The target is a DUF262 domain-containing protein from Campylobacterales.

Target sequence: MEFKPKKEYVCKLLSDEGVKFVIPEYQRPYRWGIDECETLWNDILEVFGDGENISEYFLGSIVAYQNDKNELEIIDGQQRITTFTLFFRAFYEHFQSERANVKTSYLEGFGKCIWEYDLDHGLDYSKSHLSSRVITDCDNIILNELLNKEINLENLQKSNSRYAKNFNFSMISY

Starting minibinder: SEADRRTLRLKFDSEELAEAFAQFFLRLGVPYRGSRYAVEDVTVERIEEDGRTVYEVTLHLRRVR

The predicted pose of the binder on its target:
């Protein structure tokens, strides 16, 4: 058995067909707040900003192993992958609110990073790419609610969950 | 002024995602380092890089806040 680490686009990693990332129960709860999310966003833009002074950035690695259910259990990078998922969920929601005025392909572009995609049926909202089994994370149910096809924005705006707060920040900031 | 303008280039492995982001930023602008930028112009180009097809979104930005 041989491993070769590879550089991949985050969107490709999250949108691979059949991919399922699982945050195992022994991991820390999702701890990132708005400051960490904003830093990640700015770091992404700095890698590609200014054009003439582009430098290579290492945004960190995702380390996972495949379990007996063919799921990728995350060993390292769970805060980043969760934050990316919340970004895409907010981006998707912006386009969903204007779906009469946007191409379906724009919605599917963001949606493929959140849910499985089938050429015949489109996005399968029952099969998210990310789930968490962290037993010490009492807010895990909010993550599950955010990964539904339909979400209640008013309830999310009232939530004190870090998942909801970071999602709401992404909705307002973008 | 020139301090109020920036150019960003973002690369994607998917044309759908590149176009989605281009339209997203065109409509909503780009927050960056405590400022907000409006998109004055956006292009999406297909390029070959290291044997792979990538889609490059070029954003011409102007600070508005």
């Amino acid at each position: 058995m041989e491993f070769k680490p590879k550089k991949e686009y985050v969107c490709k990693l999250l949108s691979d067909e059949g991919v399922k990332f699982v945050i195992p129960e022994y991991q820390r709860p999702y701890r990132w707040g708005i400051d960490e999310c904003e830093t990640l966003w700015n770091d992404i833009l700095e890698v590609f900003g200014d054009g003439e002074n582009i430098s290579e950035y290492f945004l960190g690695s995702i380390v996972a192993y495949q379990n007996d259910k063919n799921e990728l259990e995350i060993i390292d990078g769970q805060q980043r992958i969760t934050t990316f998922t919340l970004f895409f969920r907010a981006f998707y929601e912006h386009f969903q609110s204007e779906r009469a005025n946007v191409k379906t392909s724009y919605l599917e572009g963001f949606g493929k990073c959140i849910w499985e995609y089938d050429l015949d049926h489109g996005l399968d909202y029952s099969k998210s790419h990310l789930s968490s089994r962290v037993i010490t994370d009492c807010d895990n149910i909010i993550l599950n609610e955010l990964l539904n096809k339909e979400i209640n924005l008013e309830n999310l705006q009232k939530s004190n969950s870090r998942y909801a707060k970071n999602f709401n920040f992404s909705m307002i900031s973008y | 002024s020139e301090a109020d303008r920036r150019t960003l280039r973002l690369k994607f492995d998917s044309e759908e995602l590149a176009e989605a982001f281009a339209q997203f930023f065109l409509r909503l602008g780009v927050p960056y380092r405590g400022s907000r930028y409006a998109v004055e112009d956006v292009t999406v180009e297909r390029i070959e890089e290291d044997g792979r097809t990538v889609y490059e979104v070029t954003l011409h930005l102007r600070r508005v806040r």

Nothing here is measured in a lab: the structures and the effect of every swap are computed predictions.

## Round 1: D13S and A20L

With D13S and A20L, predicted affinity is far lower than for the parent sequence, here the starting design. In a binder loop, S13 trades aspartate's packing against target Y9 and K12 for a hydrogen bond to target E8. On the binder's first helix, L20 keeps alanine's contacts with target Y106 and F110 and adds G109, but binder E16 and L17 each lose some packing. Leucine may be too bulky for this spot, though either swap could be responsible. Neither is kept.

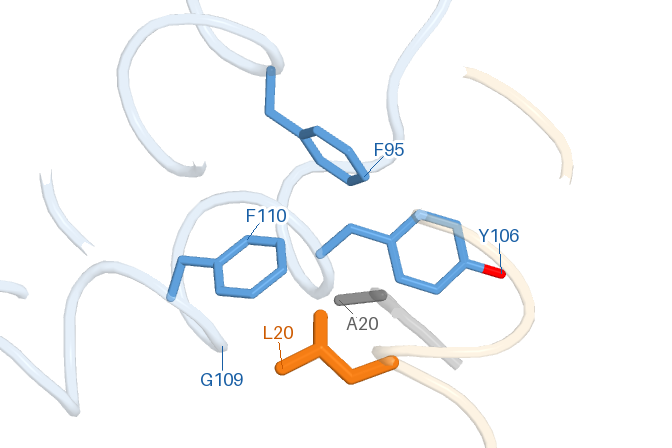
A20L beside target Y106, G109 and F110, with the old side chain in gray, the new one in orange and target residues in blue. Here and below, any dashes link polar atoms that lie close in one sampled model; the description keeps to bonds found in a majority of the models.

## Round 2: L10Y and E16S

The L10Y/E16S variant is predicted to bind less strongly than the parent sequence. On the binder's first strand, Y10 retains leucine's contact with target F48 and also reaches L45. On the helix, E16 has a salt bridge to target K112 and lies against S105 and G109, whereas serine hardly reaches them. That lost reach plausibly outweighs anything the tyrosine adds, and both swaps are dropped.

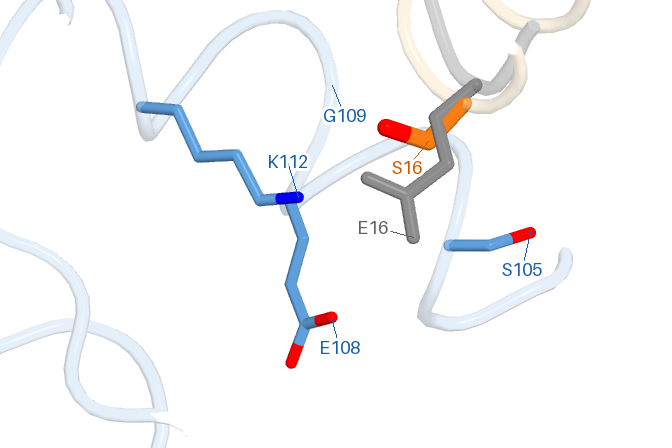
E16S with target S105, E108, G109 and K112.

## Round 3: A20S and F21M

The thing to know about A20S with F21M is that the pair strengthens the modelled interaction. Binder S20 stays against target Y106 and F110, adds G109, and hydrogen-bonds to the Y106 backbone, so it gains a polar contact for very little bulk. Binder M21 keeps phenylalanine's contacts with target F91 and F110 but gives up F88.

Meanwhile, binder L17 picks up target F88 and C113, and binder F12 meets target F58. Flexible methionine may let the helix settle better among these aromatic rings, but the two swaps can't be credited separately. This variant becomes the parent sequence.

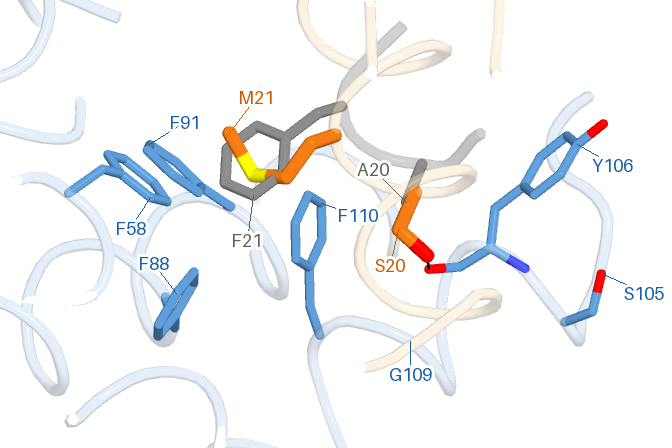
A20S and F21M with target F58, F88, F91, Y106, G109 and F110.

## Round 4: D13Y and E16Q

Under D13Y and E16Q, predicted binding is better. Binder D13 touches only target K12, while the tyrosine spreads across C11, K12 and Y57. Binder Q16 replaces the salt bridge to target K112 with a hydrogen bond, makes another to the S105 backbone, and rests against S105, E108, G109 and K112.

Glutamine has glutamate's reach, can donate hydrogen bonds as well as accept them, and brings no negative charge near target E108. Either swap could account for the gain, and both go into the parent sequence alongside S20 and M21.

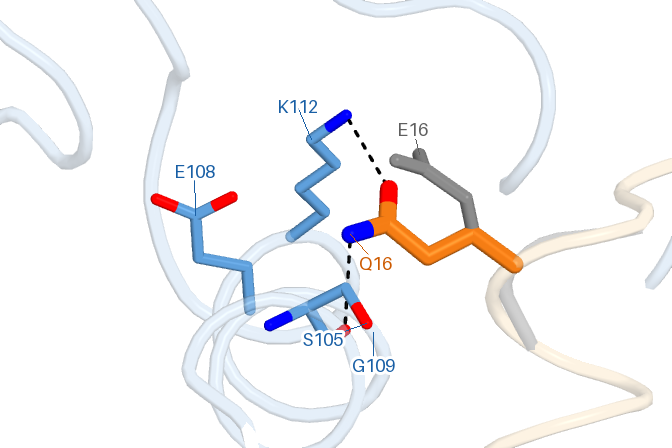
E16Q with target S105, E108, G109 and K112.

## Round 5: K11L and E49Q

Swapping in K11L and E49Q leaves a binder predicted to be about as good as the parent sequence. Binder K11, on the first strand, lies against target E56 and shares a backbone hydrogen bond with F58. Binder E49, on the third strand, puts a like charge near that same E56. Neither replacement holds a steady target contact. Losing an attraction and a repulsion may cancel out, or both may matter little. The parent sequence stays.

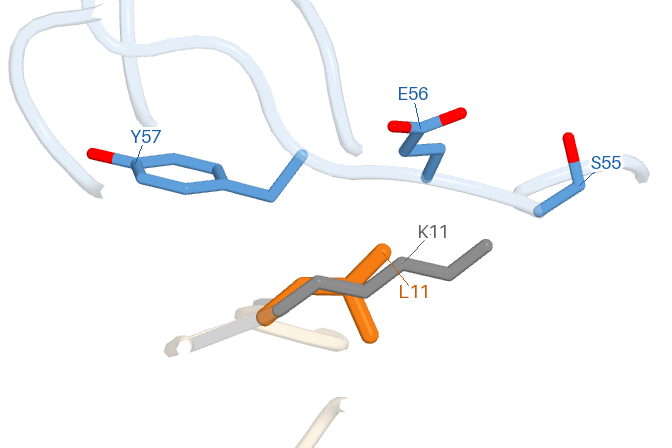
K11L with target S55, E56 and Y57.

## Round 6: Y13P and R27E

If Y13P and R27E go ahead, the parent sequence is expected to remain the better binder, so they are left out. Binder P13 touches the same target residues as tyrosine: C11, K12 and Y57. Further along the binder, E27 exchanges arginine's hydrogen bond to the target N101 backbone for a salt bridge with R99. Those contacts alone don't explain the drop. One clue is that binder L17 loses target F110, perhaps because proline constrains the loop leading into the helix.

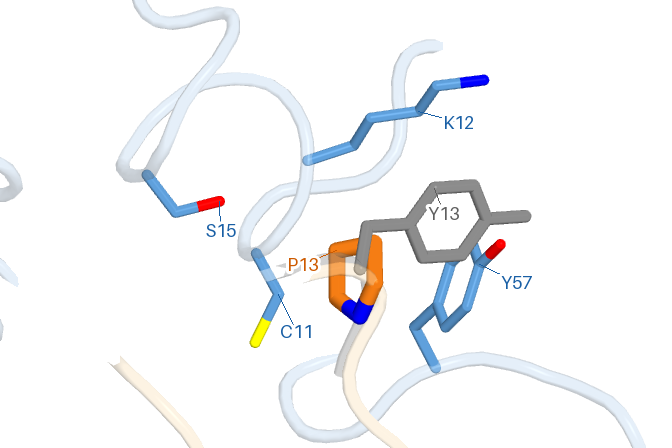
Y13P with target C11, K12, S15 and Y57.

## Round 7: Y13F and L17E

For Y13F with L17E, computed affinity is far lower. Without the hydroxyl, binder F13 keeps target C11 and K12 but loses Y57. Binder L17 sits on the helix against target F110 and C113; glutamate keeps C113, loses F110 and hydrogen-bonds to S15. Putting a charge into this hydrophobic patch looks like the larger cost, since one hydrogen bond seldom repays stripping water from a carboxylate. Both swaps are discarded.

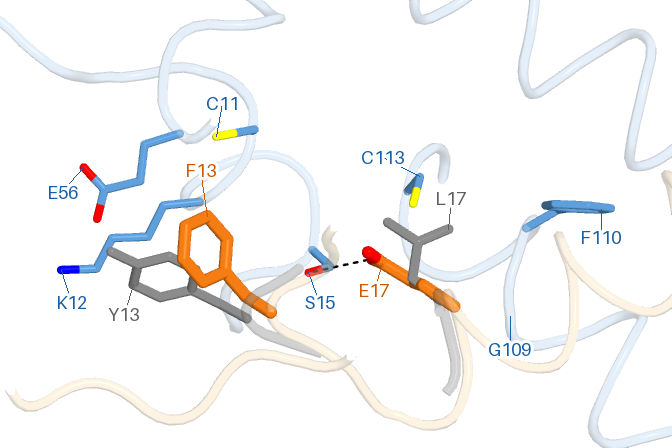
L17E and Y13F with target C11, K12, S15, F110 and C113.

## Round 8: R6L and L17M

The R6L/L17M variant binds less strongly in the model and is set aside. Binder R6, on the first strand, only grazes target F48 in the parent sequence, and leucine makes no lasting contact there. Binder M17 keeps target F110 and C113 and adds L14 and F88. The contacts don't account for the decline, although branched leucine may fit this site better than the more mobile methionine.

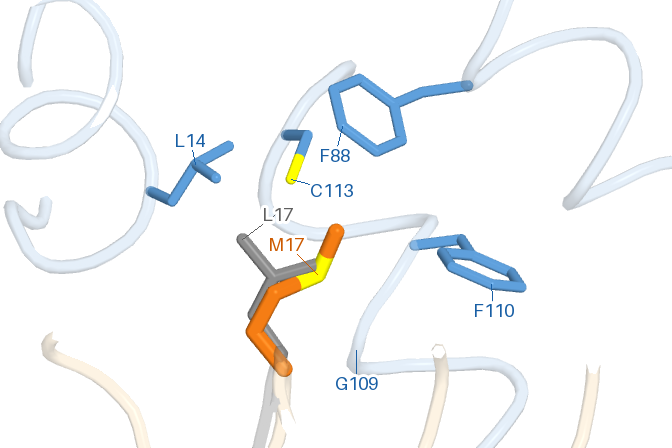
L17M with target L14, F88, F110 and C113.

## Round 9: R6I and M21W

R6I with M21W greatly weakens the predicted interaction. Binder I6 loses arginine's faint touch on target F48. Binder W21 keeps methionine's contacts with target F91 and F110 and reaches W41 and F88, but loses F58. An aromatic cluster might seem a natural home for tryptophan, yet its rigid double ring probably needs more room than this one offers. The parent sequence keeps R6 and M21.

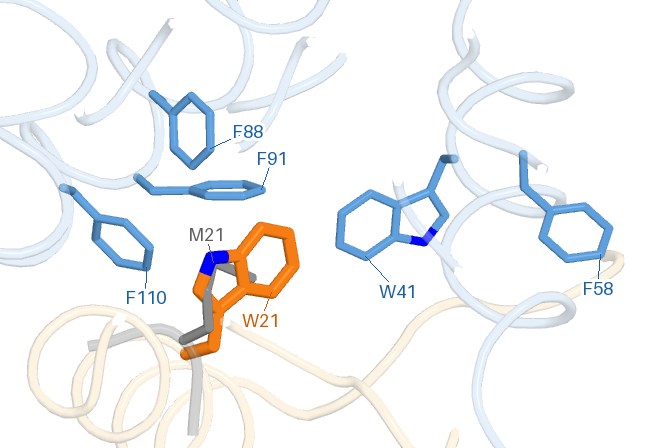
M21W with target W41, F58, F88, F91 and F110.

## Round 10: Q16L and S20E

Under Q16L and S20E, modelled binding is much worse. Binder L16 can't make glutamine's hydrogen bonds and only brushes target E108, G109 and K112. Binder E20 gives up serine's bond to the target Y106 backbone for bonds to the backbone of E108, G109 and F110. That sounds like a good trade, but it presses a larger, charged group against the target helix, which may be costly. Binder R27 and Y32 also each lose a hydrogen bond. Neither swap is carried forward.

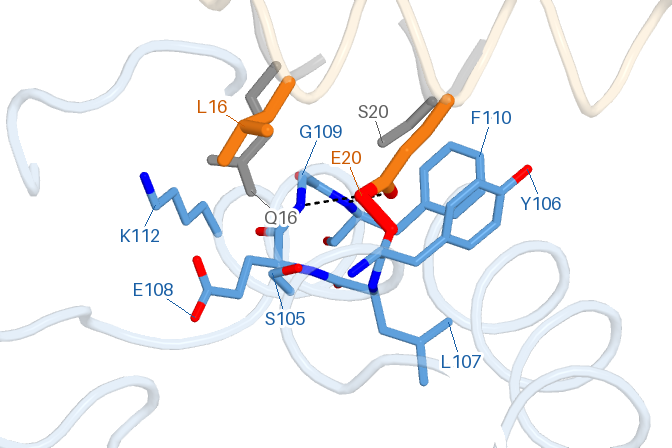
S20E and Q16L with target S105, Y106, E108, G109, F110 and K112.

## Round 11: Y13L and L17G

Swapping in Y13L and L17G leaves a far weaker predicted binder. Binder L13 holds on to target K12 but loses C11 and Y57. Binder G17 has no side chain to set against target F110 and C113, and scarcely meets G109. The pair strips packing from neighboring patches, and glycine may also loosen the binder helix. The parent sequence is unchanged.

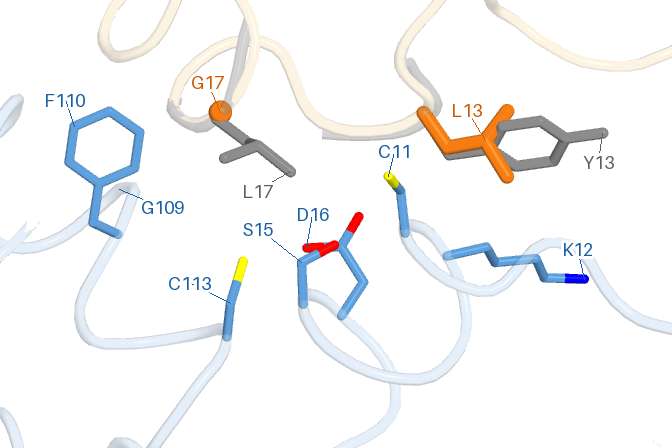
Y13L and L17G with target C11, K12, G109, F110 and C113.

## Round 12: R6Q and P31Q

If R6Q and P31Q go ahead, the parent sequence is roughly matched in predicted binding. Binder Q6 makes no steady contact, where arginine has almost none to lose. On the binder's second strand, Q31 loses proline's packing against target W41 but keeps the backbone hydrogen bond to it and the contact with Y174.

The result suggests that position 31 is fairly tolerant. It also hints that the swaps at 17 and 21, more than the loss of R6, drive the drops in rounds 8 and 9. With no gain, neither swap is adopted.

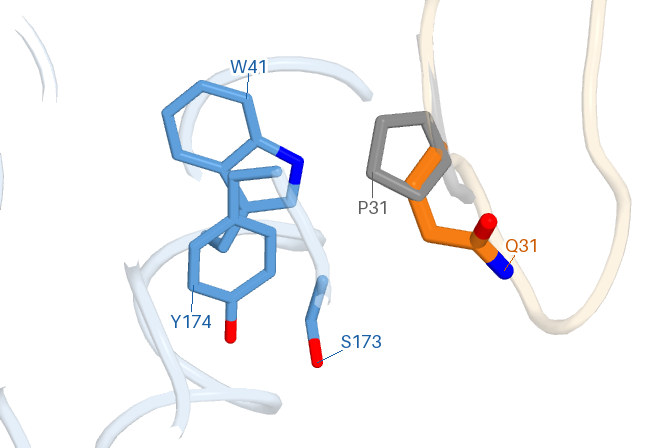
P31Q with target W41, S173 and Y174.

## Round 13: S20T and E49W

Predicted affinity for S20T with E49W is lower, and the pair is dropped. Binder T20 keeps serine's packing and adds target F95, but the hydrogen bond to the Y106 backbone disappears. Binder W49 removes the like charge near target E56 and leans on S55. Even an extra methyl at position 20 may spoil the hydroxyl's placement, though the tryptophan can't be ruled out.

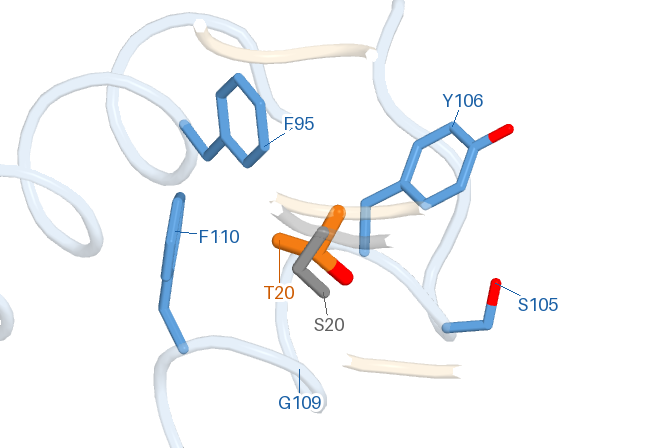
S20T with target F95, Y106, G109 and F110.

## Round 14: M21R and Y32E

The M21R/Y32E variant is predicted to bind far less strongly. The model can't place it on the target with confidence, so there are no new contacts to interpret. In the parent sequence, M21 nestles among target F58, F91 and F110, while Y32, on the second strand, lies across target N42, L45 and E46 and hydrogen-bonds to E46. Arginine would bring charge into a hydrophobic cluster, and glutamate would face another acid. Either could disrupt the interface, and neither is kept.

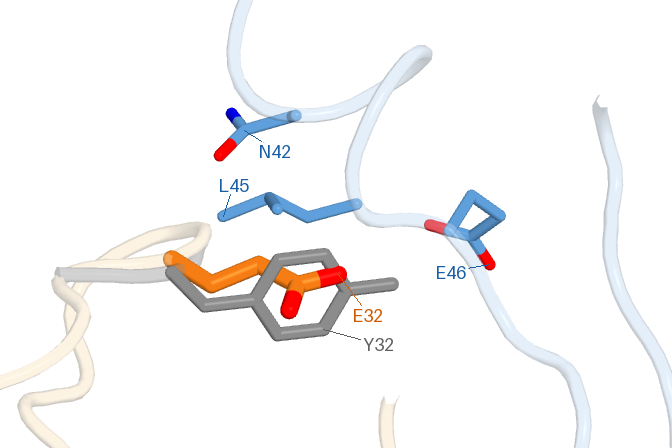
Y32E with target N42, L45 and E46, with the variant overlaid on the parent sequence's pose.

## Round 15: L17Q and R27N

L17Q with R27N sharply weakens the computed interaction. Binder Q17 leaves target F110 and C113, touching G109 and hydrogen-bonding to S15 instead. The shorter binder N27 loses the bond to the target N101 backbone and only skims F95. Read alongside round 7, this suggests that position 17 suits polar groups poorly even when they are uncharged, though the loss of R27 may contribute. The parent sequence stands.

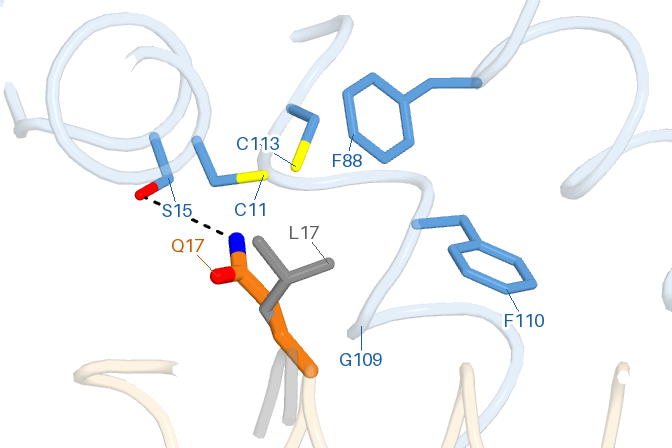
L17Q with target S15, G109, F110 and C113.

## Round 16: L8F and R36Q

Under L8F and R36Q, predicted binding is essentially unaffected. On the first strand, binder F8 keeps leucine's contact with target L45 and adds G49. On the third, binder Q36 loses arginine's hydrogen bond to the target S173 backbone. Both positions may be forgiving, or a small gain may offset a small loss. Neither swap is taken up.

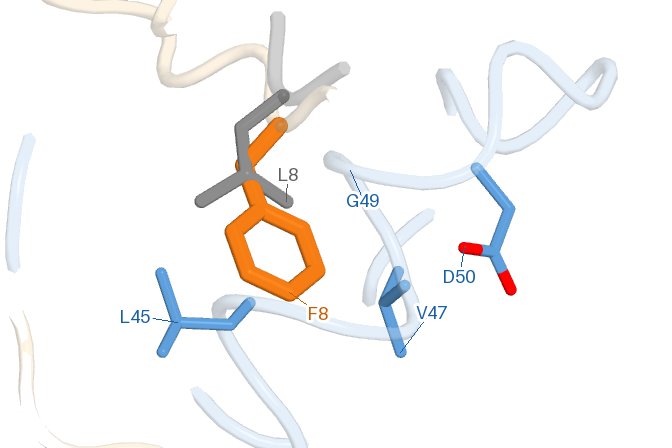
L8F with target L45, V47, G49 and D50.

## What the predictions favor

The best design is the one from round 4, carrying D13Y, E16Q, A20S and F21M. It is predicted to bind far better than the starting design, with a confidently modelled interface.

Final sequence: SEADRRTLRLKFYSEQLAESMAQFFLRLGVPYRGSRYAVEDVTVERIEEDGRTVYEVTLHLRRVR

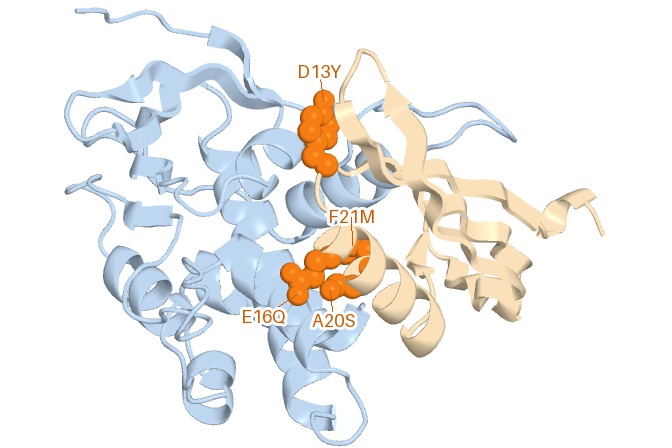
The whole final complex, with the target in pale blue, the binder in pale orange and side chains that differ from the start as orange spheres.

Because every swap comes paired with another, preferences at single positions are inferences. The predictions favor a binder helix that lays well-sized hydrophobic side chains on the target's aromatic patch: leucine at 17 against target F110 and C113, and methionine at 21 among target F58, F91 and F110. Binder F24, F25 and L28 extend this surface toward target W41, H94, F95 and Y174, but their importance is untested.

Beside that patch, the model prefers a small serine at 20, bonded to the target Y106 backbone, and a long, neutral glutamine at 16, bridging target S105 and K112. It also favors tyrosine at 13 across target C11, K12 and Y57. Binder R27, reaching the target N101 backbone, and Y32, bonded to target E46, look worth keeping. Binder positions 6, 8, 11, 31, 36 and 49 each accept a swap with little net effect.

The predictions argue against polar residues or glycine at 17, anything larger than serine at 20, tryptophan or arginine at 21, and side chains at 16 that can't reach and bond to the target. Extra contacts don't rescue the variants with M17, E20 or W21, so size and chemical fit appear to matter more here than touching more of the target.